# Fitting an antibody to TctD

How can an antibody cover exposed nonpolar side chains while satisfying the arginines and backbone polar groups between them? That is the problem at this site on TctD, the tricarboxylate transport transcriptional regulator of Marinobacter antarcticus. Every structure and binding verdict here comes from computation, not experiment.

Target sequence: MPYDTFLFRSAARPGNVVLDCASRSADVGGVAIDATPREINLLEVLLRRAGHVVAKPALENTLYAMDAEVTPNALEAAVSRLRKRLTAAGADVQVRTVHGVGYALFAPSVSGE

Starting antibody Fv: VH: EVQLVESGGGLVQPGGSLRLSCAASGFTFSFSRIHWVRQAPGKGLEWVAYINLFSGDTDYADSVKGRFTISADTSKNTAYLQMNSLRAEDTAVYYCSRSGFDEETGTQSTYWGQGTLVTVSS VL: DIQMTQSPSSLSASVGDRVTITCRASQAIDIDLAWYQQKPGKAPKLLIYAAKLLASGVPSRFSGSGSGTDFTLTISSLQPEDFATYYCQSEFSTYTFGQGTKVEIK

HC and LC mark the antibody's heavy and light chains; residues with neither label belong to TctD. Numbering is sequential along each chain. Each mutant is built on, and compared with, the template: the best design so far.

## Mutant 1

Q: HC Phe101 rests on Val53 and Ala104, and LC Ile31 on Ala55, while HC Phe29 and HC Ser55 lack steady contacts. What does HC p.Phe29Ser/HC p.Ser55Arg/HC p.Phe101Leu/LC p.Ile31Leu do?

A: It is predicted to diminish binding, so the starting design stays. No reliable pose emerges to explain why.

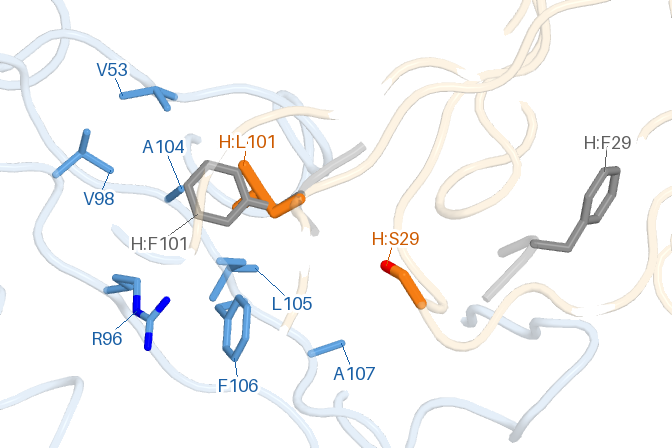
HC p.Phe29Ser/HC p.Phe101Leu with Val53 and Ala104, showing old side chains gray, new ones orange and target residues blue. Throughout, dashed lines are the polar contacts of just the one model drawn; only those that persist from model to model count as bonds in the text.

## Mutant 2

Q: HC Thr28 grazes Val110, and HC Ser55 has no steady partner. How does HC p.Thr28Lys/HC p.Ser55Val fare?

A: The modelled interface improves greatly, and this becomes the template. HC Lys28 hydrogen-bonds to the Pro108 backbone, while HC Val55 covers Phe8 and Leu47. HC Asn52 also gains a bond to the Leu47 backbone. Burying nonpolar surface and satisfying carbonyls may both help, though neither mutation is tested alone.

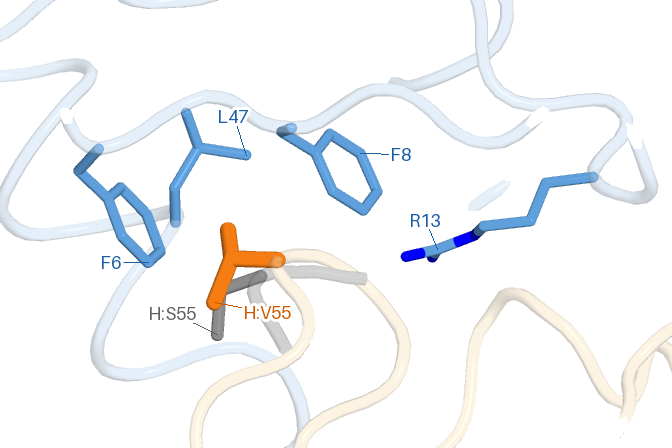
HC p.Ser55Val with Phe8 and Leu47, the old binder laid onto the new pose.

## Mutant 3

Q: HC Phe54 lies against Ala50 and Val93, and its backbone hydrogen-bonds to Arg13. LC Ser93 makes no lasting contact. What follows from HC p.Phe54Ile/LC p.Ser93His?

A: The modelled interface deteriorates, and both mutations are dropped. HC Ile54 keeps only Ala50, and LC His93 finds no partner. Isoleucine probably lacks the ring's reach.

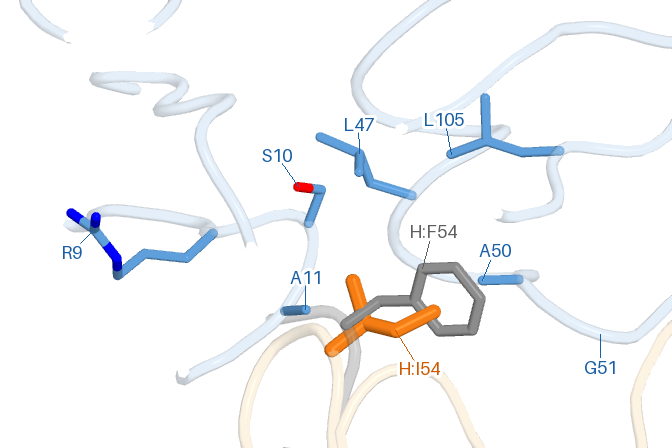
HC p.Phe54Ile with Leu47, Ala50 and Leu105.

## Mutant 4

Q: HC Phe31 contacts Pro14, Gly15, Asp92, Val93 and Ala107; HC Phe101 contacts Arg96, Val98, Ala104 and Phe106. What is the effect of HC p.Phe31Thr/HC p.Phe101Pro?

A: The pair is predicted to diminish binding sharply, leaving the template unchanged. The pose is uncertain, but losing two broad aromatic surfaces is a plausible cause.

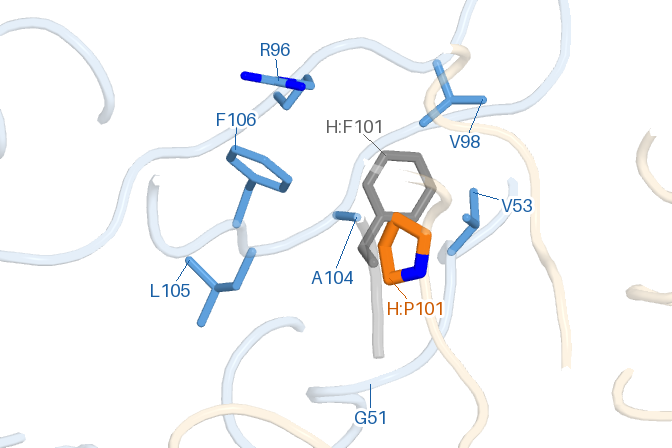
HC p.Phe101Pro with Arg96, Val98 and Phe106.

## Mutant 5

Q: HC Lys28 bonds to the Pro108 backbone. HC Arg33 hydrogen-bonds to His52 and the Arg48 and Ala50 backbones, close to the like-charged Arg49. What happens with HC p.Lys28Thr/HC p.Arg33Glu?

A: The modelled interface deteriorates severely, and the template stands. No dependable pose is found. Glutamate cannot donate hydrogen bonds to carbonyls, which may outweigh any relief of repulsion.

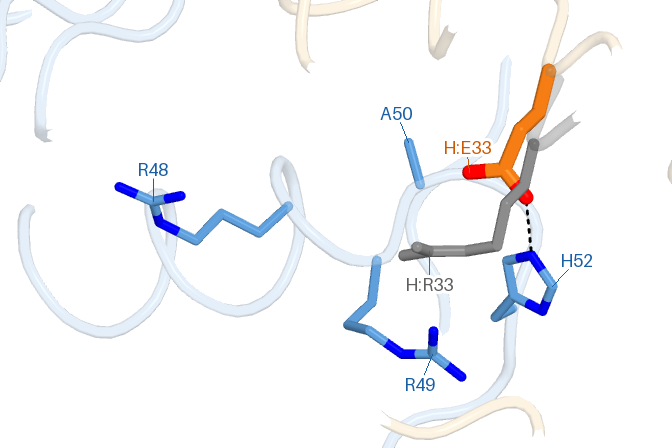
HC p.Arg33Glu with Arg48, Arg49, Ala50 and His52.

## Mutant 6

Q: HC Val55 covers Phe8 and Leu47, and framework residue LC Tyr49 meets Val53. How does HC p.Val55Leu/LC p.Tyr49Ile compare?

A: It is predicted to diminish binding greatly and is discarded. Both replacements are nonpolar, so shape may matter, but there is no trustworthy pose to check.

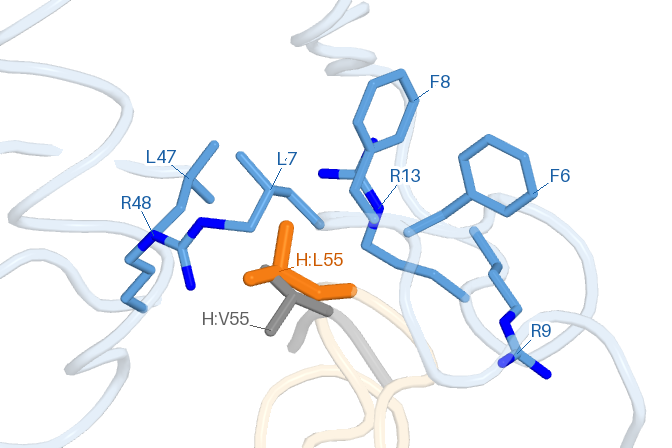
HC p.Val55Leu with Phe6, Phe8 and Leu47.

## Mutant 7

Q: HC Phe54 touches Ala50 and Val93, HC Asp57 now lacks a steady partner, LC Asp32 pairs with Arg49, and LC Leu53 meets Val101. What comes of HC p.Phe54Leu/HC p.Asp57Ser/LC p.Asp32Pro/LC p.Leu53Ile?

A: The modelled interface deteriorates sharply, so nothing carries forward. The antibody cannot be placed with confidence; removing a ring and a salt bridge together may be responsible.

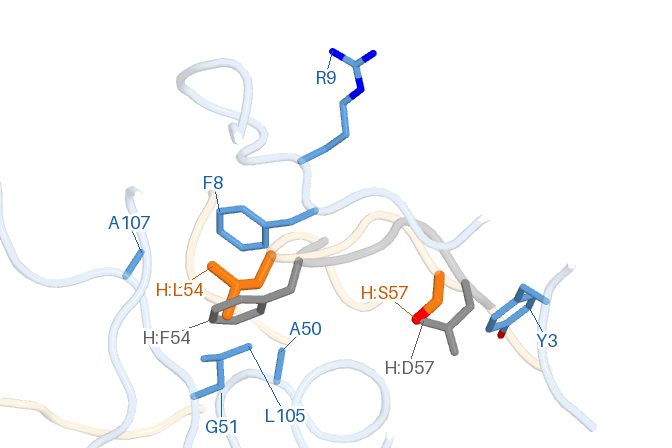
HC p.Phe54Leu/HC p.Asp57Ser with Phe8, Ala50 and Leu105.

## Mutant 8

Q: HC Arg33 bonds to Arg48, Ala50 and His52, and HC Val55 covers Phe8 and Leu47. HC Glu103 contacts Phe106, Pro108 and Ser109, while LC Asp32 pairs with Arg49. What about HC p.Arg33Glu/HC p.Val55Ser/HC p.Glu103Ile/LC p.Asp32Thr?

A: This set is predicted to diminish binding and is not kept. In a shifted pose, HC Glu33 forms a salt bridge with Arg49, HC Ser55 bonds to the Arg48 backbone, HC Ile103 meets Phe106 and Val110, and LC Thr32 brushes Ala55. These contacts apparently fail to repay those surrendered.

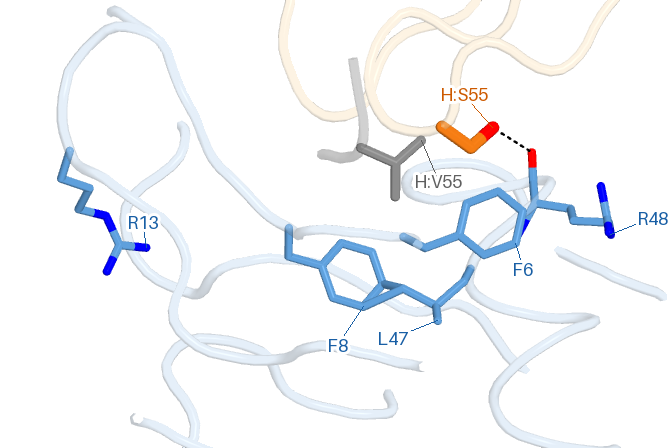
HC p.Val55Ser with Phe6, Leu47 and Arg48.

## Mutant 9

Q: HC Phe31 sits among loops bearing Gly15, Val93 and Ala107, and HC Val55 covers Phe8 and Leu47. HC Ser99 skims His52, while LC Glu91 contacts Arg49 and His52. What results from HC p.Phe31Tyr/HC p.Val55Ser/HC p.Ser99Thr/LC p.Glu91Leu?

A: The template stays, because the modelled interface deteriorates greatly. Without a credible pose, the loss cannot be traced to any one mutation.

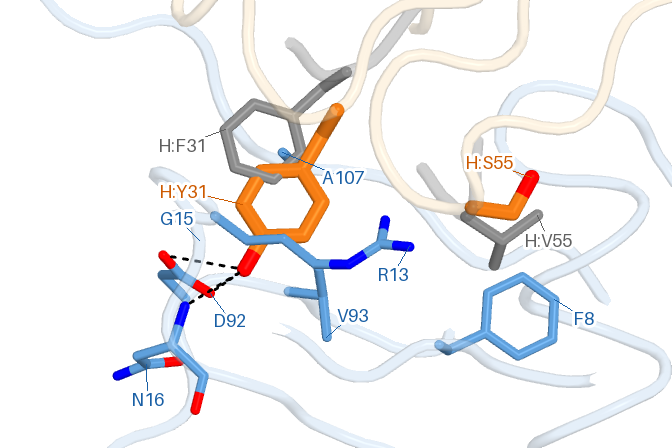
HC p.Phe31Tyr/HC p.Val55Ser with Phe8, Gly15 and Val93.

## Mutant 10

Q: HC Ser30 contacts Arg13 and Pro14, HC Asp57 is unpaired, HC Gly100 grazes Gly51, and LC Tyr49 rests on Val53. How does HC p.Ser30Tyr/HC p.Asp57Glu/HC p.Gly100Leu/LC p.Tyr49Phe perform?

A: It is predicted to diminish binding and is set aside. HC Tyr30 covers Pro14 and Gly15, and HC Glu57 gains a salt bridge to Arg48. However, HC Leu100 and LC Phe49 only skim the target, and LC Tyr95 loses its packing against His52. The looser fit may outweigh the new charge pair.

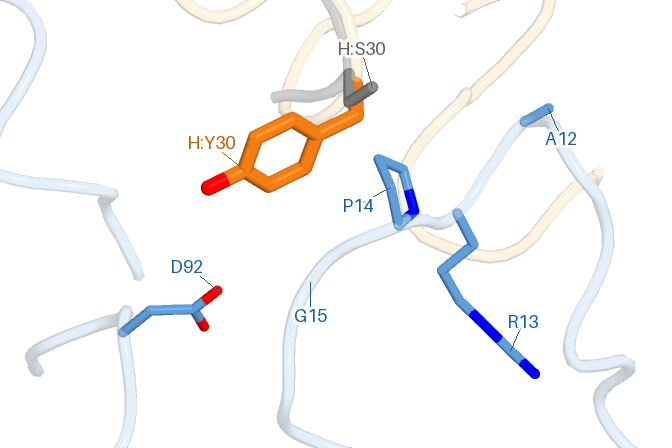
HC p.Ser30Tyr with Arg13, Pro14 and Gly15.

## Mutant 11

Q: HC Ser99 brushes His52, and LC Asp30 brushes Ala55 and Ala58. LC Ile31 lies on Ala55, and LC Leu53 on Val101. What does HC p.Ser99Thr/LC p.Asp30Asn/LC p.Ile31Asn/LC p.Leu53Tyr do?

A: The combination is predicted to boost binding and becomes the template. LC Tyr53 keeps Val101 and hydrogen-bonds to the Gly100 backbone. LC Asn30 settles against Ala58, LC Asn31 retains Ala55, and HC Thr99 makes only glancing contact. HC Gln108 also gains a bond to the Val53 backbone. Adding hydrogen bonds while preserving packing is the likely benefit.

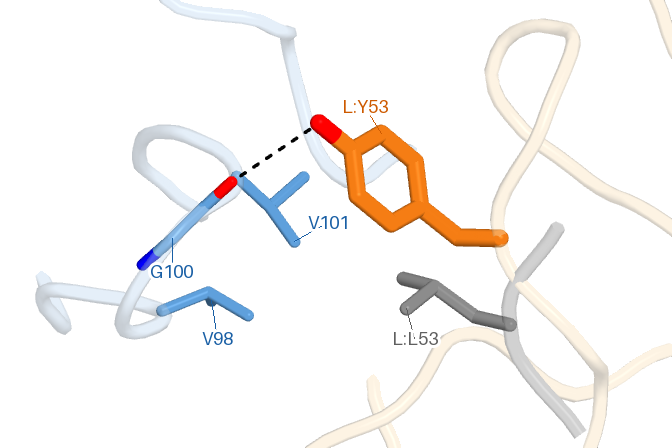
LC p.Leu53Tyr with the target's Val98, Gly100 and Val101.

## Mutant 12

Q: In CDR-H3, HC Glu103 rests on Phe106 and hydrogen-bonds to Ser109, while HC Gly106 just reaches Val98. What follows from HC p.Glu103Gln/HC p.Gly106Asn?

A: The modelled interface improves, and both mutations join the template. HC Gln103 loses the bond to the Ser109 side chain but keeps the backbone one, and lies against Phe106 and Pro108. HC Asn106 hydrogen-bonds to Arg96. Neutral amides may suit this partly nonpolar patch because they cost less to desolvate than charges.

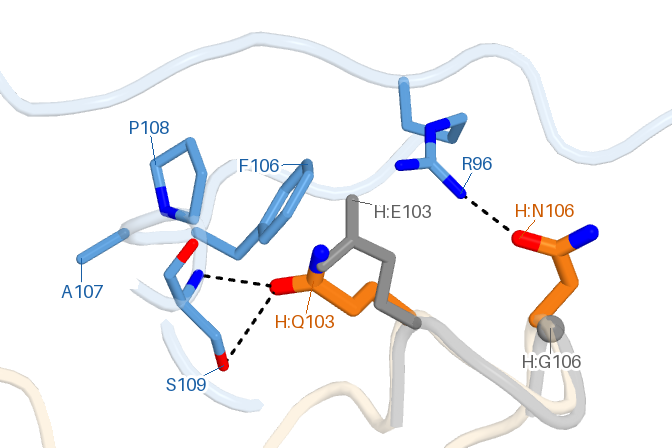
HC p.Glu103Gln/HC p.Gly106Asn with Arg96, Phe106, Pro108 and Ser109.

## Mutant 13

Q: HC Gly100 now bonds backbone to backbone with Gly51. HC Phe101 sits among Val53, Arg96, Val98, Ala104 and Phe106. How does HC p.Gly100Ile/HC p.Phe101Leu fare?

A: It is predicted to diminish binding steeply and is rejected. HC Ile100 loses the Gly51 bond, and HC Leu101 retains only Arg96 and Phe106. Added bulk probably hinders the backbone's approach, while leucine underfills the ring's space.

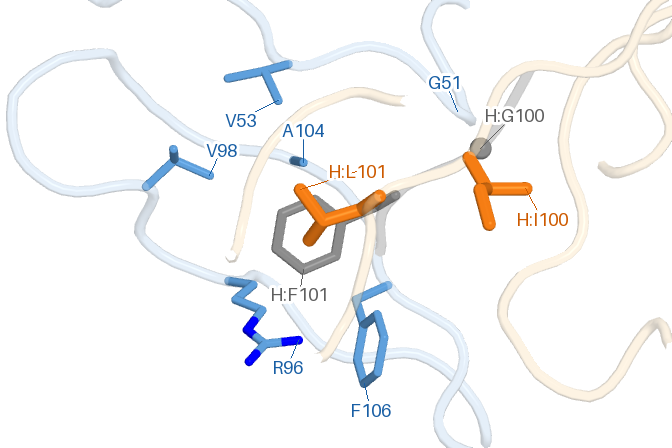
HC p.Gly100Ile/HC p.Phe101Leu with Gly51, Val53, Arg96 and Phe106.

## Mutant 14

Q: HC Arg33 and HC Gln108 both hydrogen-bond to His52, and between them to the Arg48, Ala50 and Val53 backbones. What happens with HC p.Arg33Tyr/HC p.Gln108His?

A: The modelled interface deteriorates severely, so the template holds. The pose shifts, with HC Tyr33 merely resting on His52 and HC His108 grazing Val53. The rings seem unable to reproduce the flexible side chains' hydrogen bonds.

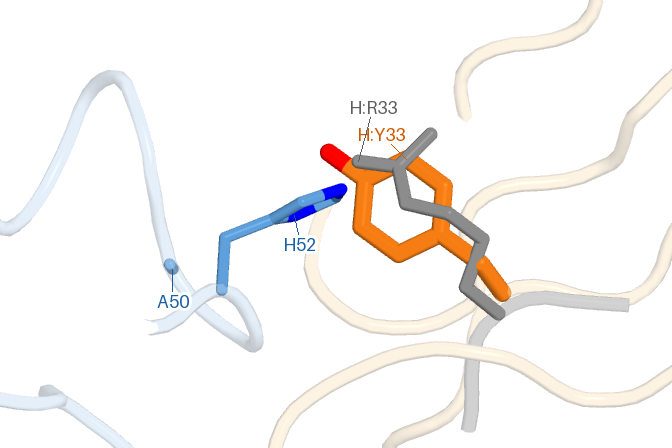
HC p.Arg33Tyr with Ala50 and His52, the old binder laid onto the new pose.

## Mutant 15

Q: HC Lys28 bonds to Pro108, and HC Phe31 contacts Gly15, Asp92, Val93 and Ala107. HC Leu53 has no steady contact, and LC Asn31 meets Ala55. What comes of HC p.Lys28Leu/HC p.Phe31Leu/HC p.Leu53Ala/LC p.Asn31Asp?

A: None is kept, as the set is predicted to diminish binding greatly. HC Leu28 loses the hydrogen bond, HC Leu31 reaches only Phe106 and Ala107, and HC Ala53 and LC Asp31 lack partners. HC Phe54 also leaves Ala50, Leu105 and Phe106 for Leu47, suggesting that the disruption spreads.

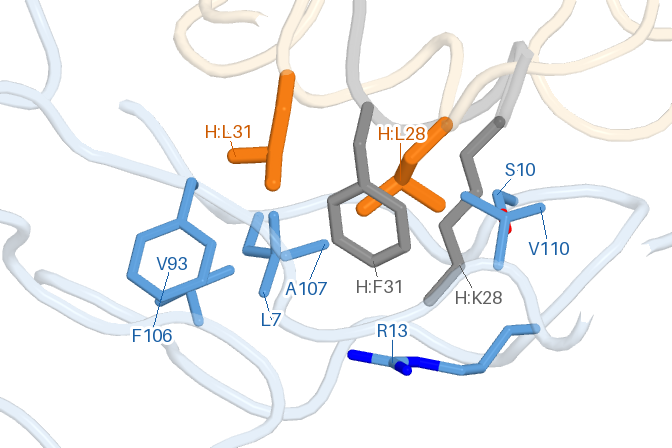
HC p.Lys28Leu/HC p.Phe31Leu with Arg13, Val93, Phe106 and Ala107.

## Mutant 16

Q: HC Lys28 bonds to the Pro108 backbone, while LC Asn30 touches Ala58 and hydrogen-bonds to Asn61. What is the effect of HC p.Lys28Trp/LC p.Asn30His?

A: The modelled interface deteriorates sharply, and the pair is dropped. HC Trp28 bonds to the Arg13 backbone and covers Gly15, Asp92 and Ala107, but HC Phe31 loses the latter two. LC His30 scarcely reaches Asn61. Tryptophan appears to compete for surface that was already covered.

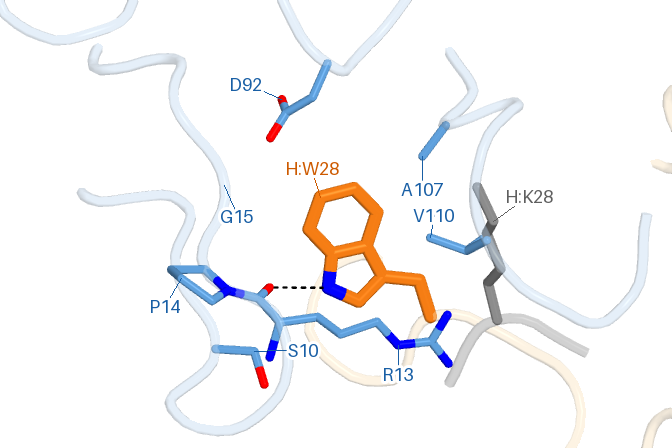
HC p.Lys28Trp with Arg13, Gly15, Asp92 and Ala107.

## What TctD wants from a binder

The best design overall is mutant 12, which also carries the mutations of mutants 2 and 11. Its interface is confidently modelled, and it is predicted to bind far better than the start.

Final sequence: VH: EVQLVESGGGLVQPGGSLRLSCAASGFKFSFSRIHWVRQAPGKGLEWVAYINLFVGDTDYADSVKGRFTISADTSKNTAYLQMNSLRAEDTAVYYCSRTGFDQETNTQSTYWGQGTLVTVSS VL: DIQMTQSPSSLSASVGDRVTITCRASQAINNDLAWYQQKPGKAPKLLIYAAKYLASGVPSRFSGSGSGTDFTLTISSLQPEDFATYYCQSEFSTYTFGQGTKVEIK

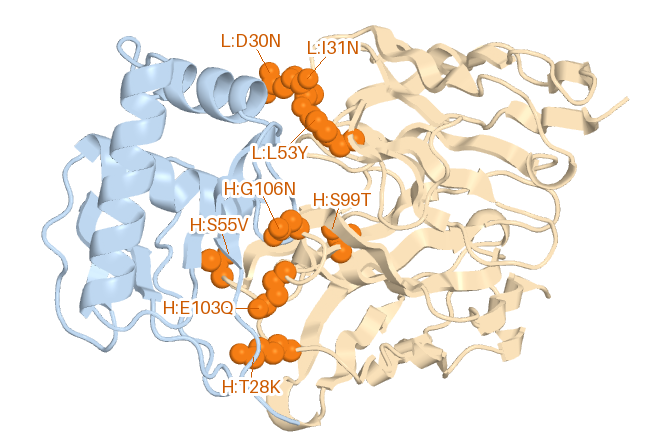
The final complex, with TctD pale blue, the antibody pale orange and side chains changed from the start as orange spheres.

Because mutations always come in groups, preferences at single positions are inferences. The predictions favor phenylalanine at HC 31, HC 54 and HC 101 to cover the patches around Val93, Ala50 and Val98, with a compact valine at HC 55 against Leu47.

They also favor hydrogen bonds to the target's backbone from HC Lys28, HC Arg33, HC Asn52, HC Gln103, HC Gln108 and LC Tyr53, with HC Gly100 allowing a close approach. Neutral amides suit HC 106, LC 30 and LC 31, while LC Asp32 supplies the salt bridge to Arg49.

They disfavor trading those phenylalanines for smaller side chains, adding bulk at HC 100, and replacing HC Arg33, even with a charge complementary to Arg49. In these models, new contacts tend to help when they leave the existing network intact.